The target is the 50S ribosomal protein L7ae from Eubacteriales, a member of a family of RNA-binding proteins. Its binding site is mostly helical, with exposed hydrophobic side chains bordered by lysines. The binder is a 112-residue nanobody, numbered sequentially along its chain rather than by an antibody convention. All structures and binding outcomes described here are computational predictions, not measurements.

Target sequence: MKVKLINDKFLSLLGLCQKAGKMISGSMQCESAVRSGKVHLLIISEEASEATIDEFTHLCTNRNIPLIITGDKDELGSAIGKHSRTLLAVSDPVFKKLLLKKYQEIQHGGDR

Starting nanobody: EVQLVESGGGLVQAGGSLRLSCVASGIDLSDDLLAWYRQPPGNERDWVATIDDDLIAYADSVKGRFTVSRDNAKNTLYLQMNSLEPEDTATYYCWDLDEKIWGQGTLVTVSS

In the starting model, the binder's Trp47 rests on the target's Leu16, Ala20 and Phe95, and its Leu33 meets Leu13. Binder aspartates at 52, 53, 60 and 98 pair with target lysines. Each candidate is made from, and compared with, the best design so far, called the incumbent. Changes always refer to binder residues.

## Candidate 1: position 53

Arginine in place of Asp53, in CDR2, is predicted to diminish binding sharply. The aspartate forms a salt bridge with the target's Lys101, whereas arginine puts a positive charge beside that lysine. Turning attraction into repulsion probably explains the loss, and the starting design remains the incumbent.

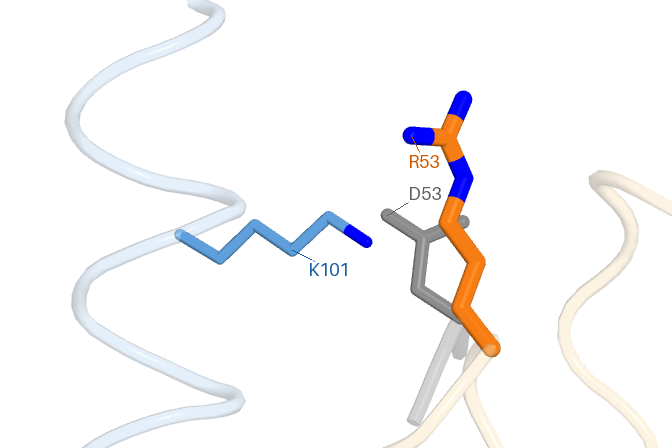
Arginine in place of Asp53 near Lys101, with the old side chain in gray, the new one in orange and target residues in blue. Each close-up shows one of several predicted models, with close polar atoms joined by dashes; the text goes by what most predictions agree on, which may be fewer bonds.

## Candidate 2: position 55

Isoleucine in place of Leu55, in CDR2, is predicted to boost binding. Both isomers lie against the target's Lys97 and Leu98, so the contacts alone do not explain the gain. Isoleucine branches closer to the backbone and may fit this surface more snugly. This candidate becomes the incumbent.

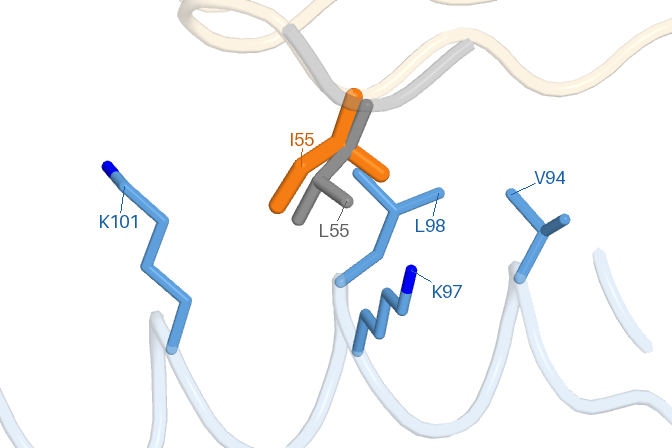
Isoleucine in place of Leu55, with the target's Val94, Lys97, Leu98 and Lys101.

## Candidate 3: positions 57 and 100

Lysine in place of Ala57 in CDR2, with asparagine in place of Lys100 in CDR3, is computed to be highly unfavorable. In the incumbent, Ala57 touches the target's Phe95 and Lys100 pairs with its Asp8. The candidate yields no reliable binding geometry. Crowding at 57 and a lost charge pair at 100 are both plausible causes, and neither change is kept.

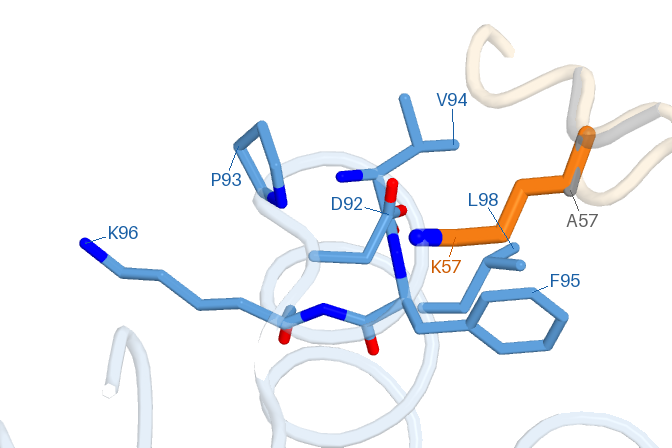
Lysine in place of Ala57, laid onto the earlier design's pose near the target's Asp92, Val94 and Phe95.

## Candidate 4: position 98

With arginine in place of Asp98, in CDR3, the design underperforms in silico. Arginine still lies against the target's Lys9 but gives up the aspartate's salt bridges to Lys9 and Arg112. A contact gained between the binder's Thr50 and the target's Leu16 apparently does not compensate. This basic patch seems to prefer an acid, and Asp98 stays.

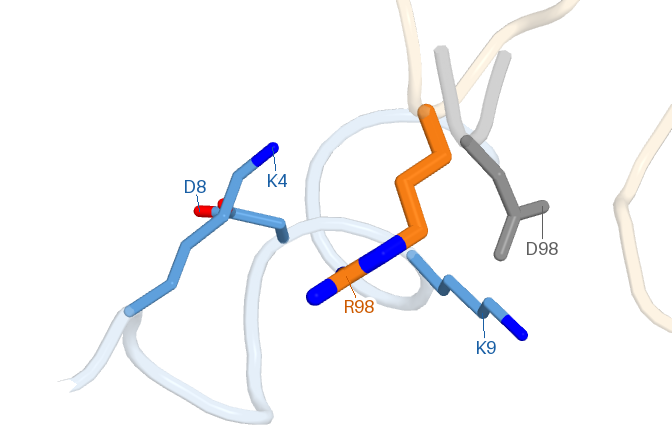
Arginine in place of Asp98 near the target's Lys4, Asp8 and Lys9, with the old binder laid onto the new pose.

## Candidate 5: position 57

Lysine in place of Ala57, this time alone, is predicted to be strongly deleterious. It keeps contact with the target's Phe95, reaches Val94 and forms a salt bridge with Asp92. Elsewhere, the binder's Lys100 settles against the target's Asp8, while Leu33 loses touch with Lys9. The added contacts may come at the price of forcing a long, charged side chain into a tight hydrophobic space. The change is discarded, and it could by itself account for candidate 3.

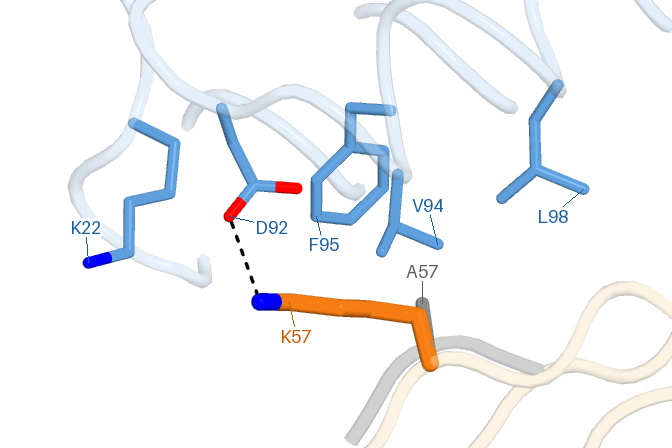
Lysine in place of Ala57, with the target's Lys22, Asp92, Val94, Phe95 and Leu98.

## Candidate 6: positions 33 and 55

Tryptophan in place of Leu33 in CDR1, combined with leucine in place of Ile55, underperforms badly in silico. Tryptophan retains the contacts with the target's Lys9 and Leu13 and extends to Lys102, and position 55 keeps its partners. The binder's Asp60, however, loses its salt bridge to Lys22. Reversing candidate 2 presumably costs something, and the bulky indole may also shift the binder, though it is not tested alone. The incumbent stands.

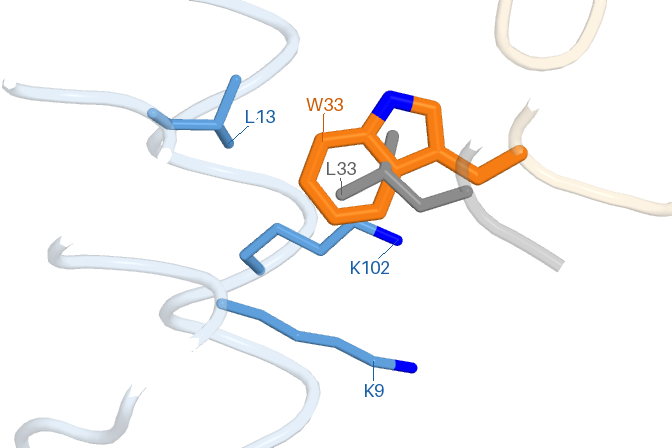
Tryptophan in place of Leu33, with the target's Lys9, Leu13 and Lys102.

## Candidate 7: positions 33 and 57

A steep drop in binding is predicted for tyrosine in place of Leu33 together with proline in place of Ala57. No dependable complex emerges. Tyrosine may be too large where leucine meets the target's Lys9 and Leu13, while proline could distort the backbone facing Phe95. Their effects cannot be separated, and both are dropped.

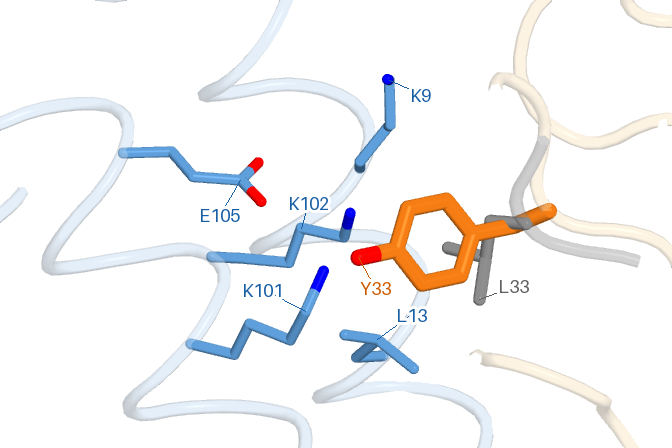
Tyrosine in place of Leu33, laid onto the earlier design's pose near the target's Lys9, Leu13 and Lys102.

## Candidate 8: position 57

Leucine in place of Ala57 is computed to be very unfavorable. It touches the target's Val94 and Leu98 as well as Phe95, and the binder's Asp52 shifts its packing from Lys101 to Leu98. Since uncharged leucine fares as poorly as lysine, size is the likelier problem: a larger side chain may push CDR2 out of position. Alanine is retained.

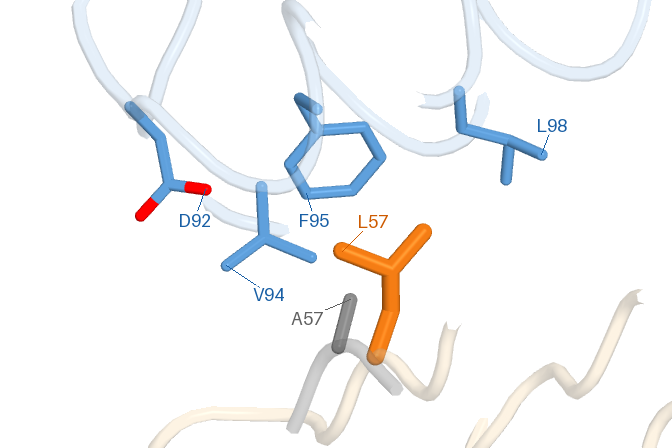
Leucine in place of Ala57, with the target's Asp92, Val94, Phe95 and Leu98.

## Candidate 9: positions 33 and 98

Arginine in place of Leu33 and proline in place of Asp98 are together predicted to diminish binding severely. The model cannot place this binder with confidence. Arginine replaces a hydrophobic partner for the target's Leu13 with a positive charge near Lys9, and proline removes the acid that pairs with Lys9 and Arg112. Either could be responsible, and the incumbent is unchanged.

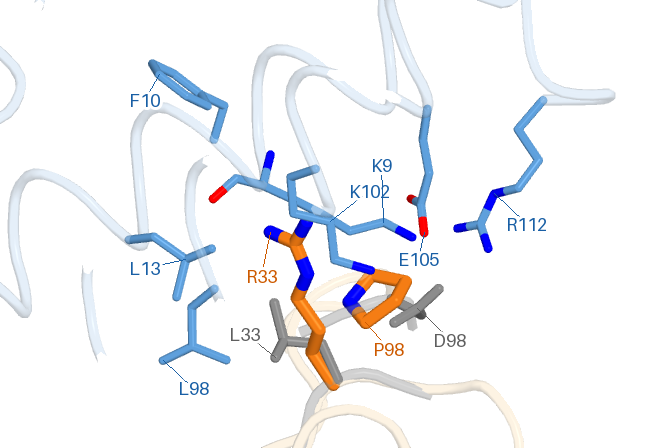
Arginine in place of Leu33 and proline in place of Asp98, laid onto the earlier design's pose near the target's Lys9, Leu13 and Arg112.

## Candidate 10: position 55

Valine in place of Ile55 is predicted to be deleterious. It meets the same target residues, Lys97 and Leu98, but with one carbon fewer it probably covers them less fully. Branching near the backbone is thus not sufficient, and length also seems to matter. Isoleucine stays.

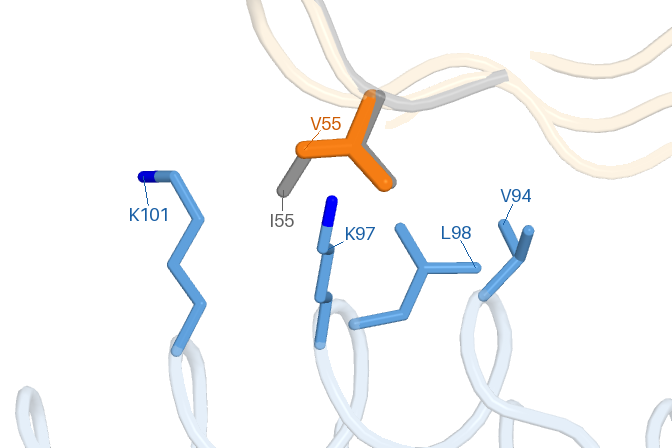
Valine in place of Ile55, with the target's Val94, Lys97, Leu98 and Lys101.

## Candidate 11: position 99

Arginine in place of Glu99, in CDR3, is predicted to be neutral. Neither residue makes a lasting contact with the target, although the binder's Leu33 slips away from Lys9. Unlike the charge reversals at 53 and 98, this one breaks no salt bridge to the target, which may be why it is tolerated. It is not adopted.

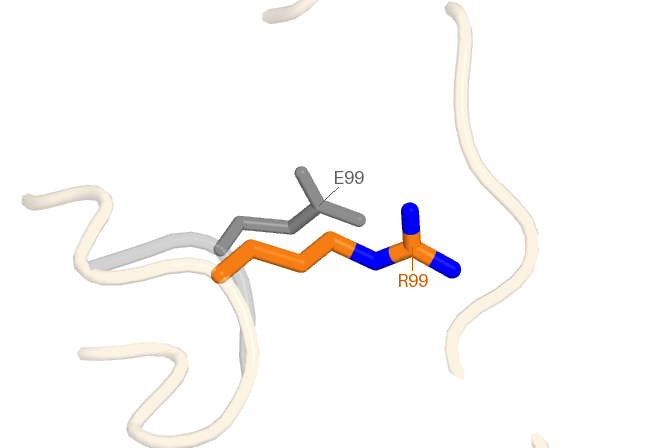
Arginine in place of Glu99, with no target residue close enough to be drawn.

## Candidate 12: positions 28 and 57

A design carrying threonine in place of Asp28, in CDR1, and lysine in place of Ala57 underperforms in silico. Position 28 has no persistent target contact before or after. Lys57 again pairs with the target's Asp92 and lies against Val94 and Phe95. The predicted loss is smaller than with Lys57 alone, for reasons the contacts do not reveal. Neither change is carried forward.

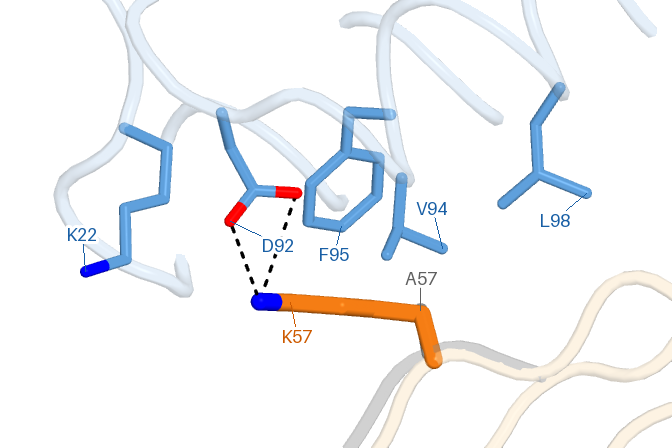
Lysine in place of Ala57, shown among the target's Lys22, Asp92, Val94, Phe95 and Leu98.

## Candidate 13: positions 52 and 55

With tryptophan in place of Asp52 and methionine in place of Ile55, both in CDR2, the design outperforms the incumbent in silico. Asp52 forms salt bridges with the target's Lys101 and Lys102, whereas tryptophan lies across Leu98, Lys101, Lys102 and Glu105. Lysine's long hydrocarbon stem can support an aromatic ring, so burying this surface may outweigh the lost charge pairs. Methionine keeps the contacts with Lys97 and Leu98.

The wider interface also adjusts. In CDR3, Trp95 gains contact with the target's Ser12, Leu97 with Leu13, and Asp98 now pairs with Lys102. The binder's Leu33, Ala57 and Asp60 lose their respective contacts with Lys9, Phe95 and Lys22. Neither change can be credited alone, and both pass into the new incumbent.

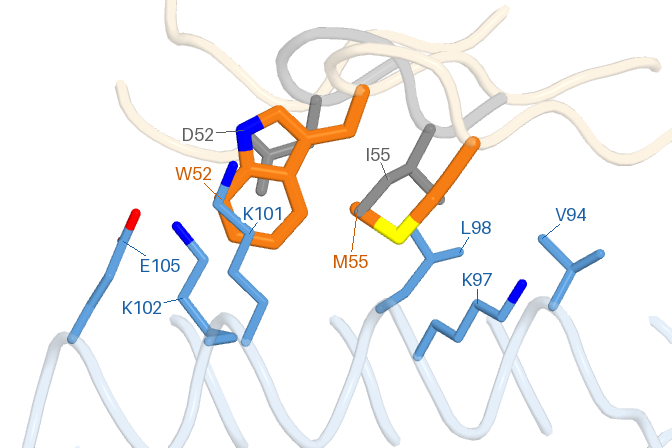
Tryptophan in place of Asp52 and methionine in place of Ile55, with the target's Lys97, Leu98, Lys101, Lys102 and Glu105.

## Candidate 14: position 57

Serine in place of Ala57 leaves predicted binding essentially unchanged. Alanine now rests on the target's Val94, as does serine, and the binder's Tyr37 picks up a contact with Leu16. Tolerance of a small polar residue fits a limit on size, although the surrounding interface has shifted since lysine and leucine were tried. The incumbent keeps alanine.

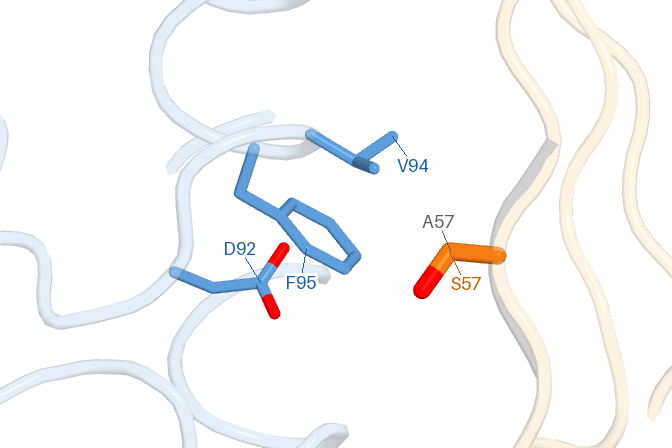
Serine in place of Ala57, with the target's Asp92, Val94 and Phe95.

## Candidate 15: position 97

Serine in place of Leu97, in CDR3, is computed to be strongly unfavorable. Leucine nestles against the target's Lys9, Ser12 and Leu13, and without it no credible docking arrangement is found. A short, polar side chain presumably cannot fill that space. This single change points to Leu97 as a hydrophobic anchor, and leucine is kept.

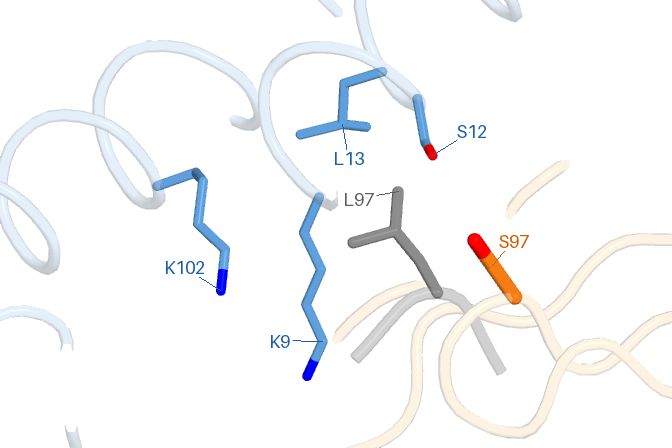
Serine in place of Leu97, with the target's Lys9, Ser12, Leu13 and Lys102.

## Candidate 16: positions 28 and 52

Threonine in place of Asp28, paired with alanine in place of Trp52, is predicted to diminish binding greatly. The binder's position becomes uncertain. Asp28 has no stable target partner, so the likelier cause is removal of the ring covering the target's Leu98, Lys101, Lys102 and Glu105, although that change is not isolated. The incumbent holds.

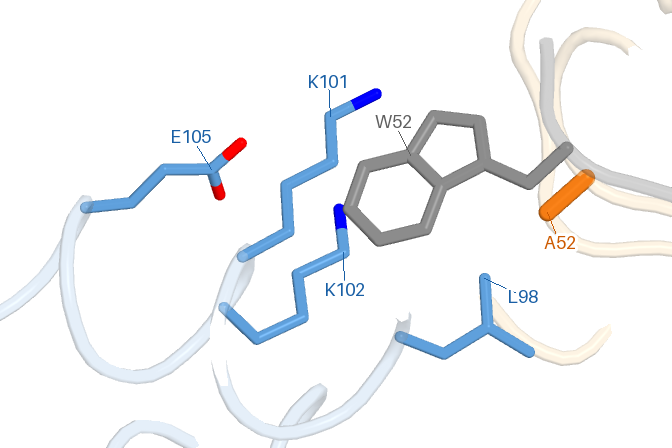
Alanine in place of Trp52, with the target's Leu98, Lys101, Lys102 and Glu105.

## Candidate 17: positions 52 and 57

Aspartate in place of Trp52, with arginine in place of Ala57, is predicted to be highly deleterious. No trustworthy complex is obtained. Aspartate gives up the ring's broad contact but is compatible with a modelled complex in earlier designs, so the large arginine beside the target's Val94 may well share the blame. Both changes are set aside.

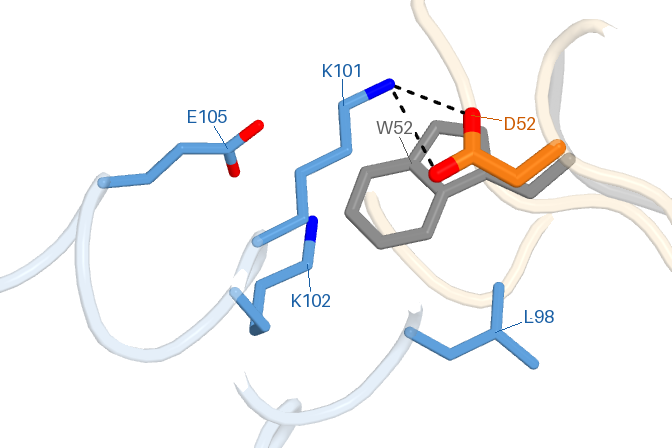
Aspartate in place of Trp52, with the target's Leu98, Lys101, Lys102 and Glu105.

## The resulting design

Candidate 13 is the best design overall. It differs from the start only by Trp52 and Met55, yet far outperforms it in silico and has a confidently modelled interface.

Final sequence: EVQLVESGGGLVQAGGSLRLSCVASGIDLSDDLLAWYRQPPGNERDWVATIWDDMIAYADSVKGRFTVSRDNAKNTLYLQMNSLEPEDTATYYCWDLDEKIWGQGTLVTVSS

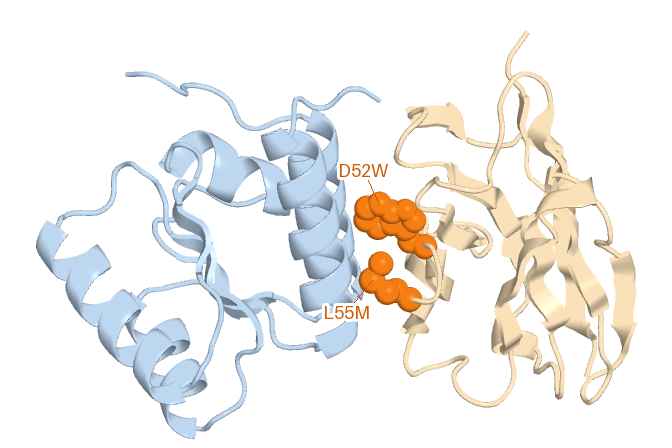
The final complex, with the target in pale blue, the binder in pale orange and the side chains that differ from the start as orange spheres.

The predictions favor a binder that covers the target's exposed helical surfaces with well-fitted hydrophobic side chains. Leu97 sits on the target's Lys9, Ser12 and Leu13, with Leu33 also meeting Leu13. The framework's Trp47, never varied, covers Leu16, Ala20 and Phe95. In CDR2, the preferred combination is a broad aromatic at 52, spanning the target's Leu98, Lys101, Lys102 and Glu105, and a sufficiently long hydrophobic residue at 55, against Lys97 and Leu98.

Around this core, the predictions favor acids at 53 and 98, which in the final model pair with the target's Lys101 and Lys102. Further salt bridges, whose individual value is untested, join the binder's Asp32 to Arg112, Glu44 and Asp46 to Lys19, and Lys100 to Asp8. Position 57 is best kept as small as alanine or serine, even when a larger residue offers more contacts. The changes to avoid are positive charge at 53 or 98, bulk at 57, a small polar residue at 97 and, on the weaker evidence of paired changes, enlarging Leu33 or shrinking Trp52.